Researcher: The target is a DUF1885 family protein from Bacillales.

Target sequence: MKLQSAYIYFVDGSTAASASIDDVKAKFTRYVDMTTKTGKQLGWTYADAAFPYTLEERPDGKDAWFLLKGKDPNMYKAIVVGVGSKNENGSEKHYIQVSLPESATHGDKNKANEYCRYLARDYKAELHLFNNRIQYFQPRKP

Starting minibinder: QNFFASMDDEEEERLYLFLDILTQAVLLELYRNGASEEVQQFYTEEMQQIVDAVAEELYEARQ

Computed backbone of the complex, before any changes:
């Protein structure tokens, strides 16, 4: 399966050492609440545009990942969000992984980038983008 | 003087939301008007680079 992924690494200076899949789901709940408030201020249903997905849990993804399934698959098809870790120099480095399936739309790519930045900013983490660029949100002087 | 250096966390969040609103509105119009795959990809990539540049300037300004 060919997936494009971006990674949000928890590093020194991040607000946490890791996130559970439930922690990440809560961040999306906050995102929806925030964009709903923005939409009411603008007189527009911006939340439907900001989060055009239904969050789906799958048995094979229990505690590890969930699917953001597009409500309008012509414009928004799917984003996969998961958590994991890797061994780096004898210690675990935790991350959130945001993946675009091969069938992903340009709308999915745009929203995945937005969600990656939102999560990385909120956790003050190190973001490795789909285009291989790295963005830093952790303070340089903790 | 430096616009980014004067921003607080709420202003940053609203800037990112504004850029997202703009990007989505234009991408939707391109899609609805039958823009080619190449045009949609070009637009998405250009907007991503703009947002990346904004993110880098905000980070440097906070140092």
């Amino acid at each position: 399966m060919k997936l494009q992924s971006a990674y949000i690494y928890f590093v020194d200076g991040s607000t946490a050492a890791s996130a559970s899949i439930d922690d990440v789901k809560a961040k999306f709940t906050r995102y929806v609440d925030m964009t709903t408030k923005t939409g009411k201020q603008l007189g527009w249903t911006y939340a439907d545009a900001a989060f055009p997905y239904t969050l789906e849990e799958r048995p094979d993804g229990k505690d590890a990942w969930f699917l953001l399934k597009g409500k309008d698959p012509n414009m928004y098809k799917a984003i996969v969000v998961g958590v994991g870790s890797k061994n780096e120099n004898g210690s675990e480095k935790h991350y959130i992984q945001v993946s675009l399936p091969e069938s992903a739309t340009h709308g999915d790519k745009n929203k995945a980038n937005e969600y990656c930045r939102y999560l990385a900013r909120d956790y003050k983490a190190e973001l490795h983008l789909f285009n291989n660029r790295i963005q830093y949100f952790q303070p340089r002087k903790p | 003087q430096n616009f980014f250096a004067s921003m607080d966390d709420e202003e940053e969040e609203r800037l990112y939301l504004f850029l997202d609103i703009l990007t989505q509105a234009v991408l939707l119009e391109l899609y609805r008007n039958g823009a080619s795959e190449e045009v949609q990809q070009f637009y998405t990539e250009e907007m991503q680079q703009i947002v990346d540049a904004v993110a880098e300037e905000l980070y440097e300004a906070r140092q």

All structures and outcomes here are computed predictions, not measurements.

Does the E12Y+R14S+D52P mutant still hold onto the target as well as the starting design?

Modeller: No, it is predicted to hold on less well. The replacements remove the binder's salt bridges from E12 to target R121 and from D52 to target R133, and proline may disrupt the second helix. The mutant has no reliable placement, so these explanations are inferences.

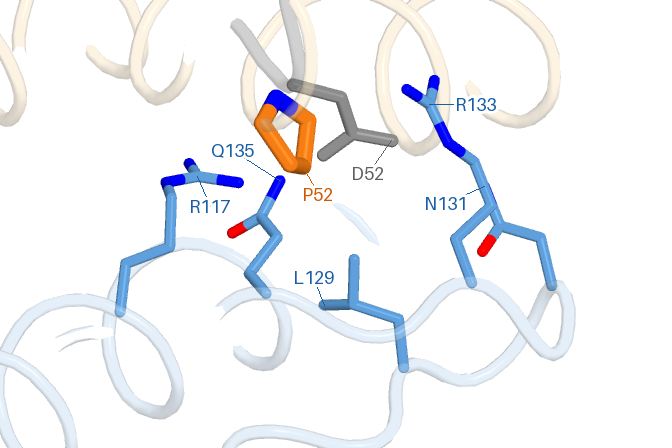
D52P overlaid on the earlier pose near target R133 and Q135, with the old side chain gray, the new one orange and target residues blue. Here and below, any dashes link polar atoms that lie close in one sampled model; the discussion ignores those that don't recur across predictions.

Researcher: Give a verdict on L27V+E37L+T44I+Y59I: tighter, looser or the same?

Modeller: Looser, by prediction, and again the pose is uncertain. Binder Y59 originally lies along target Y136, F137, Q138 and R140, while E37 hydrogen-bonds to target H106. Neither isoleucine nor leucine offers a side-chain hydrogen bond, which may contribute.

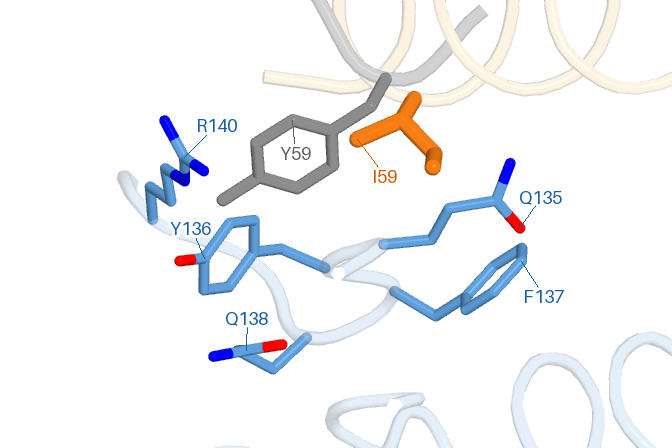
Y59I beside target Y136, F137, Q138 and R140.

Researcher: True or false: D9S+T44L weakens binding.

Modeller: False, predicted binding becomes much stronger. Binder T44 only grazes target H106 and K109, whereas L44 nestles against H106 and N110. The longer hydrophobic side chain plausibly fills a gap between the helices, while S9 makes no lasting contact. Both replacements enter the parent sequence, the best design so far.

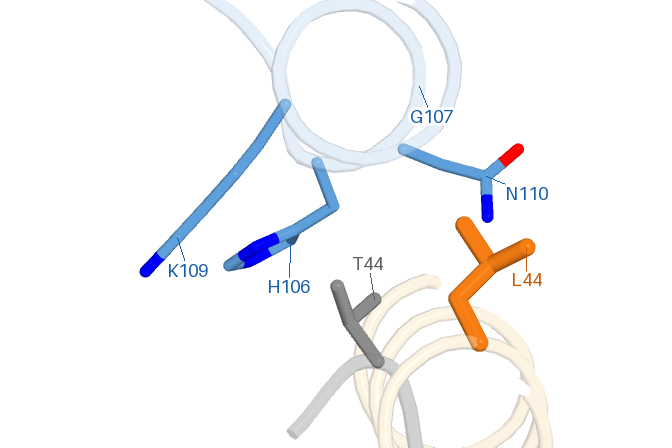
T44L beside target H106, K109 and N110.

Researcher: Assume T23Y+Q41L+Q48L+V51D is introduced. Is binding predicted to drop?

Modeller: Yes, steeply, with no dependable pose. In the parent sequence, Q41 and Q48 hydrogen-bond to target H106 and N113, and V51 rests against target R117. The leucines cannot make those bonds, and aspartate puts a charge at a packing position; any of this could matter.

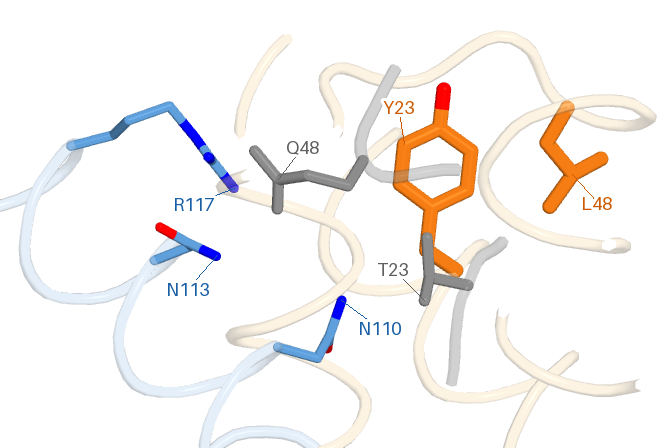
Q48L and T23Y overlaid on the earlier pose near target N110, N113 and R117.

Researcher: Is Q41R+L44S+Q48E an upgrade?

Modeller: No, a large predicted downgrade. Binder S44 hydrogen-bonds to target N110 but gives up leucine's packing against H106. R41 still touches that histidine without glutamine's hydrogen bond, and E48 keeps the bond to target N113. The new polar contacts seem a poor trade for hydrophobic bulk.

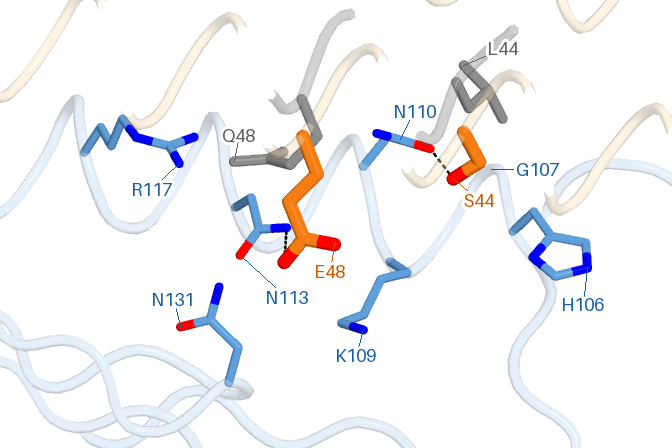
Q48E and L44S near target H106, N110 and N113.

Researcher: Does Y16A+Q41K+D52F hold on as well as the parent sequence?

Modeller: No, its predicted grip is far weaker, and its position is unresolved. Alanine removes the binder ring that leans on target R121, while the other replacements give up hydrogen bonds to target H106 and Q135. Their effects cannot be separated.

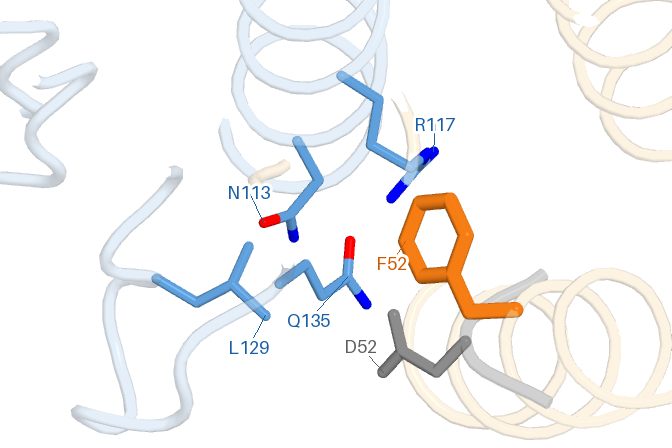
D52F overlaid on the earlier pose near target R117, L129 and Q135.

Researcher: What is the verdict on S9D+Q24D+Q41K+A55S?

Modeller: Tighter in the prediction, making this the parent sequence. Binder D24 loses glutamine's hydrogen bond to target Y76 but gains one to Y46 and a salt bridge to K111, despite the nearby acidic E114. The restored D9 pairs with target K124, K41 stays against H106, and S55 contributes little contact. Better charge pairing is a plausible cause.

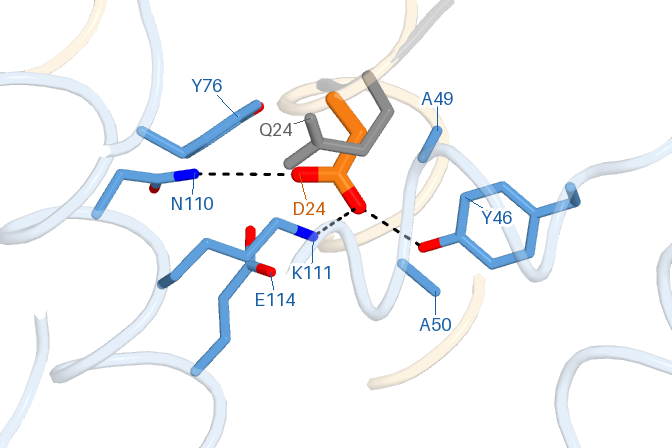
Q24D among target Y46, Y76, N110, K111 and E114.

Researcher: True or false: D24E+L44E makes a weaker binder.

Modeller: True, it is predicted to be much weaker and to dock differently. Binder E24 loses the salt bridge to target K111 yet remains near the like-charged E114. E44 abandons leucine's contacts with target H106 and N110, suggesting that a carboxylate suits that spot poorly.

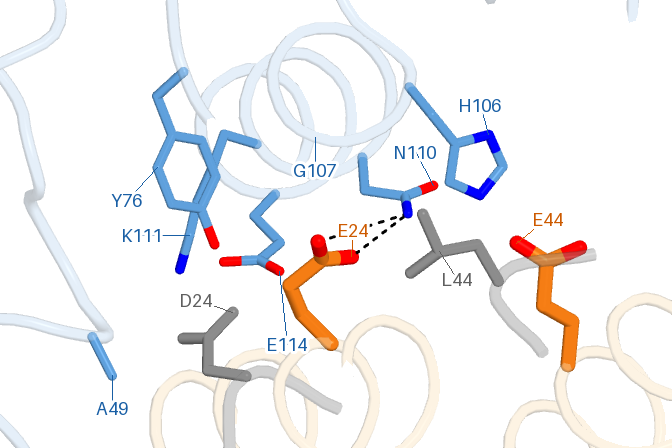
D24E and L44E near target H106, N110, K111 and E114.

Researcher: With D9N+A25L, is binding expected to fall?

Modeller: Yes, it is predicted to fall. Binder N9 retains a backbone hydrogen bond to target R121 but, being neutral, loses the salt bridge to K124. L25 touches target W44 as alanine does, so its extra bulk finds no new partner.

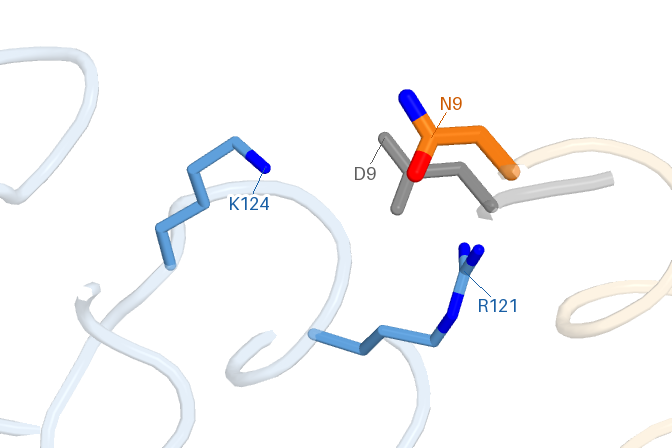
D9N beside target R121 and K124.

Researcher: Would I21V+K41Y+D52N+R62F be an upgrade?

Modeller: No, a major downgrade in the prediction. Binder V21 and Y41 keep their contacts with target Y46 and H106. However, N52 loses the hydrogen bond to target Q135, and F62 loses arginine's bond to the target Y136 backbone. That may loosen the end of the second helix.

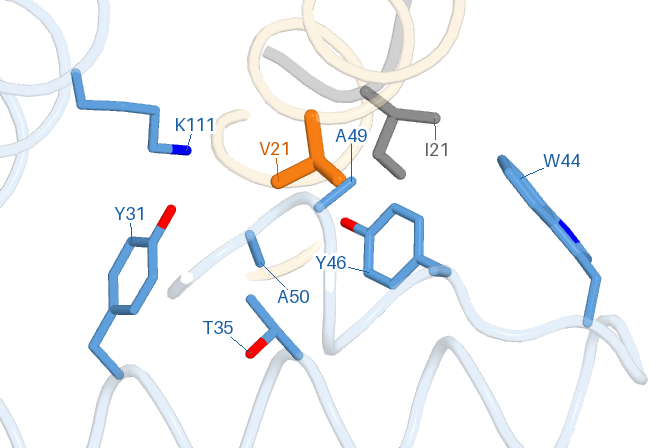
I21V near target T35, W44 and Y46.

Researcher: Does D24N+L27M+Y31F+R62Q keep its hold on the target?

Modeller: No, the modelled hold is much poorer, in a different pose. Binder N24 hydrogen-bonds to target E114 but cannot form the salt bridge to K111. M27 and F31 both leave target M75, and Q62 has no stable partner. Removing the charge clash with E114 does not rescue this combination.

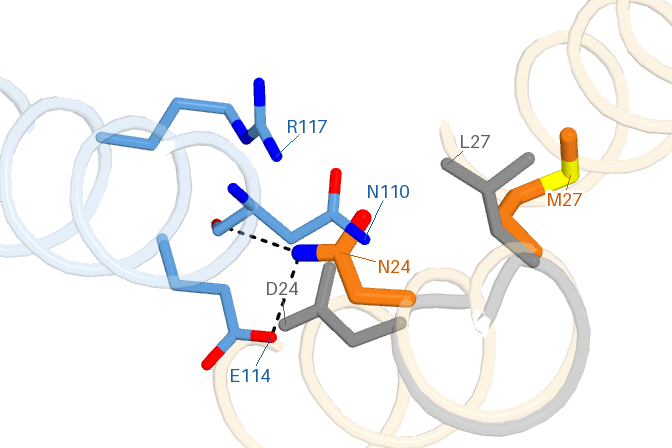
D24N and L27M near target N110, E114 and R117, with the old binder overlaid on the new pose.

Researcher: Tighter, looser or the same for E13M+I21L+E37I+K41F?

Modeller: About the same predicted binding, so the parent sequence stays. Binder M13 trades a salt bridge to target R30 for packing against Y118 and D122. L21 moves from target Y46 to T35, T38 and W44, while I37 and F41 meet H106. Added packing may offset the lost charge pairing.

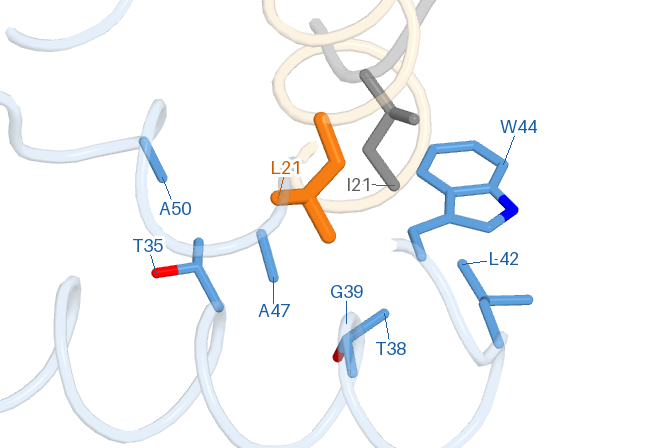
I21L beside target T35, T38 and W44.

Researcher: True or false: E13P+Y31W+A61P weakens the interaction.

Modeller: True, the predicted weakening is large. Binder P13 loses contact with target R30 and M34, and the neighbouring D9 and E12 lose their salt bridges. W31 keeps target M75 and adds N74, but a proline in each binder helix probably strains the backbone.

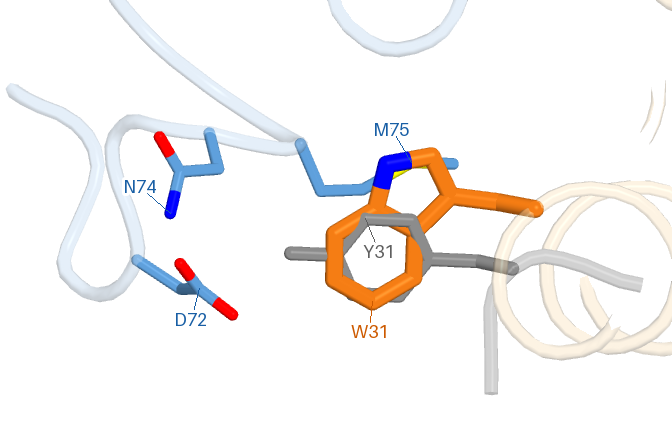
Y31W beside target D72, N74 and M75.

Researcher: Suppose D20E+L44N is introduced. Does predicted binding drop?

Modeller: Yes, sharply, and the binder shifts. Its E20 preserves the salt bridge to target R117 but no longer lies against E114. N44 loses the packing against target H106 and N110, consistent with this position preferring a hydrophobic side chain.

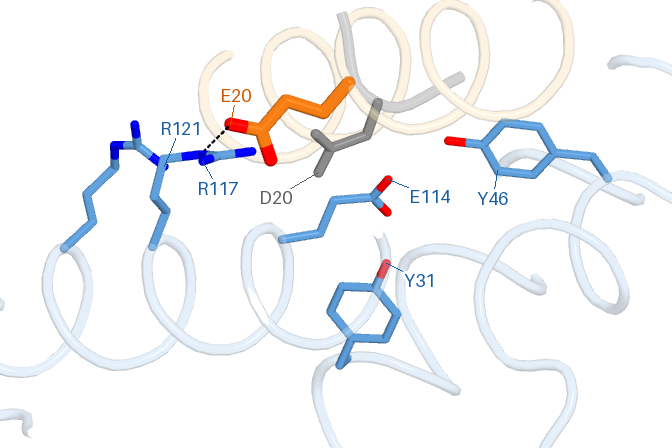
D20E near target E114, R117 and R121.

Researcher: Is D9E+E13D+Y31M+Q48V an improvement?

Modeller: No, it is predicted to be far worse. Binder V48 cannot make glutamine's hydrogen bonds to target N113 and R117, and the shorter D13 leaves R30 and M34 for R121. E9 keeps only its pairing with target K124. M31 adds target Y76 and G107, apparently without compensating.

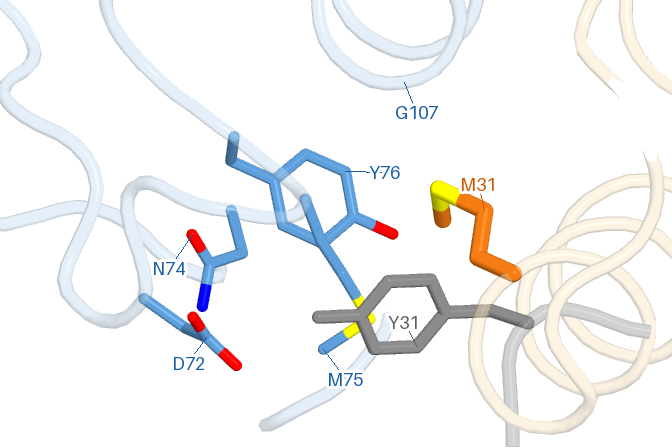
Y31M among target M75, Y76 and G107.

Researcher: Does D9E+R62A+Q63N bind as well as the parent sequence?

Modeller: No, less well according to the prediction. Binder E9 again loses the backbone hydrogen bond to target R121, and A62 cannot reach the Y136 backbone. N63 gains hydrogen bonds with target R140, but contacts at a chain end may be too mobile to help much.

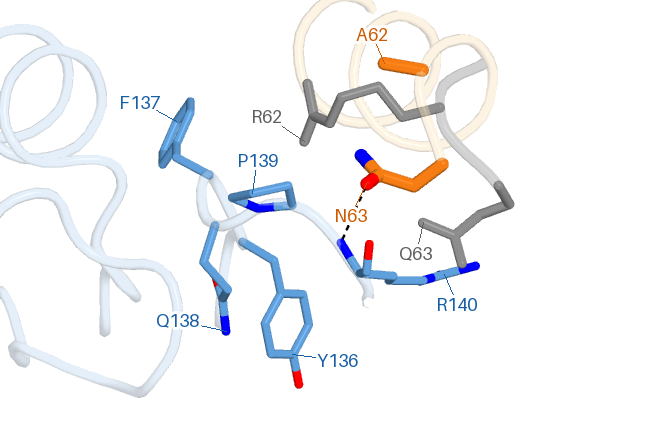
Q63N and R62A near target Y136, Q138 and R140.

Researcher: And the verdict on Y31F+R32K+K41Q+L44S?

Modeller: Looser, as modelled. Binder F31 and Q41 maintain contact with target M75 and H106, and position 32 has no steady partner either way. S44 loses leucine's packing against target H106 and N110, making it the likeliest cause, though it is not tested alone.

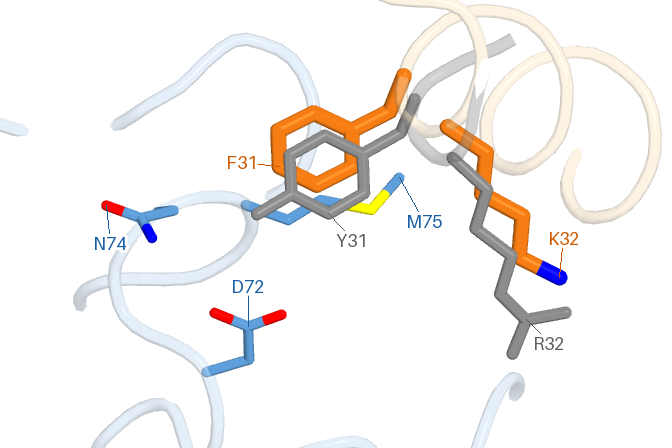
Y31F and R32K near target D72, N74 and M75.

Researcher: True or false: D20T+S55A+Y59L reduces binding.

Modeller: True, predicted binding is greatly reduced. Binder T20 gains a hydrogen bond to target E114 but loses the salt bridge to R117. A55 changes little, and L59 extends from target Y136 to Q135 and F137. The contacts do not clearly explain so large a loss.

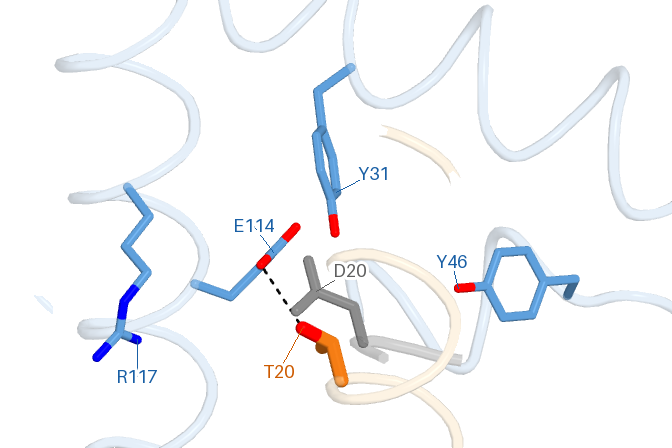
D20T near target Y46, E114 and R117.

Researcher: If I21F+L27M+D52F is introduced, is binding predicted to drop?

Modeller: No, it is predicted to rise greatly, and this becomes the parent sequence. Binder F21 leaves target Y46 for a patch formed by T35, G39, W44 and A47. M27 moves from target M75 to H106 and N110, and F52 covers L129, R133 and Q135. The pose shifts and the salt bridges from binder D9 and E12 disappear, so broader packing probably outweighs them. L27M and D52F each also occur in losing mutants, and nothing isolates I21F, so credit belongs to the combination.

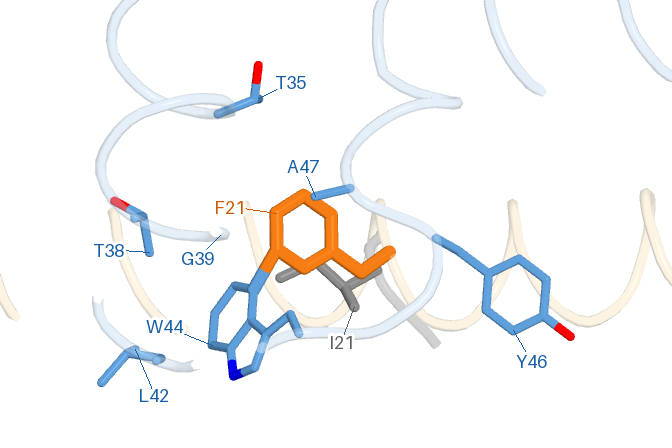
I21F among target T35, G39, W44 and A47.

Researcher: Which design is best overall?

Modeller: That last mutant, with a confidently modelled interface and much stronger predicted binding than the start. It carries I21F+Q24D+L27M+Q41K+T44L+D52F+A55S.

Final sequence: QNFFASMDDEEEERLYLFLDFLTDAVMLELYRNGASEEVQKFYLEEMQQIVFAVSEELYEARQ

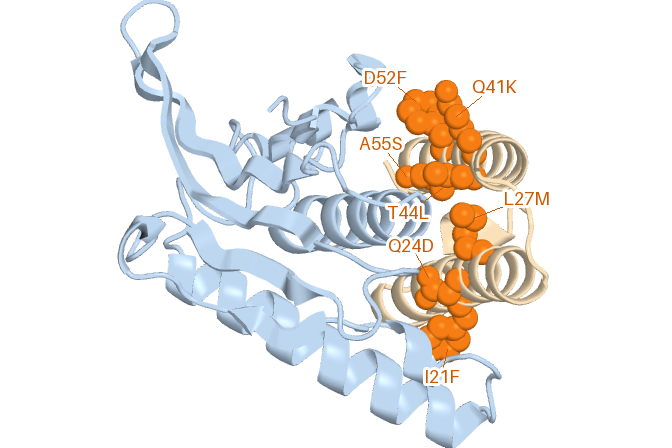
The final complex, with the target pale blue, the binder pale orange and side chains differing from the start as orange spheres.

Researcher: What does this target want from a binder?

Modeller: The predictions favor hydrophobic side chains at separate patches, though every trend comes from combined replacements. The most consistent is leucine at binder position 44, against target H106, K109 and N110. The best design adds methionine at 27 beside it, and aromatic rings at 21, by target W44, and at 52, by target L129 and R133. Binder L17 covers target M34, L28 and Y31 meet target M75, and Y16 and Y59 lie against target R121 and Y136.

Around that packing, the predictions favor binder D24 paired with target K111, D20 hydrogen-bonded to target Y31, and Q48 bonded to target N113. They disfavor helical prolines, polar side chains at binder position 44, and nonpolar ones at 48. Added contacts alone are no guarantee, since several mutants gain them and still lose predicted affinity.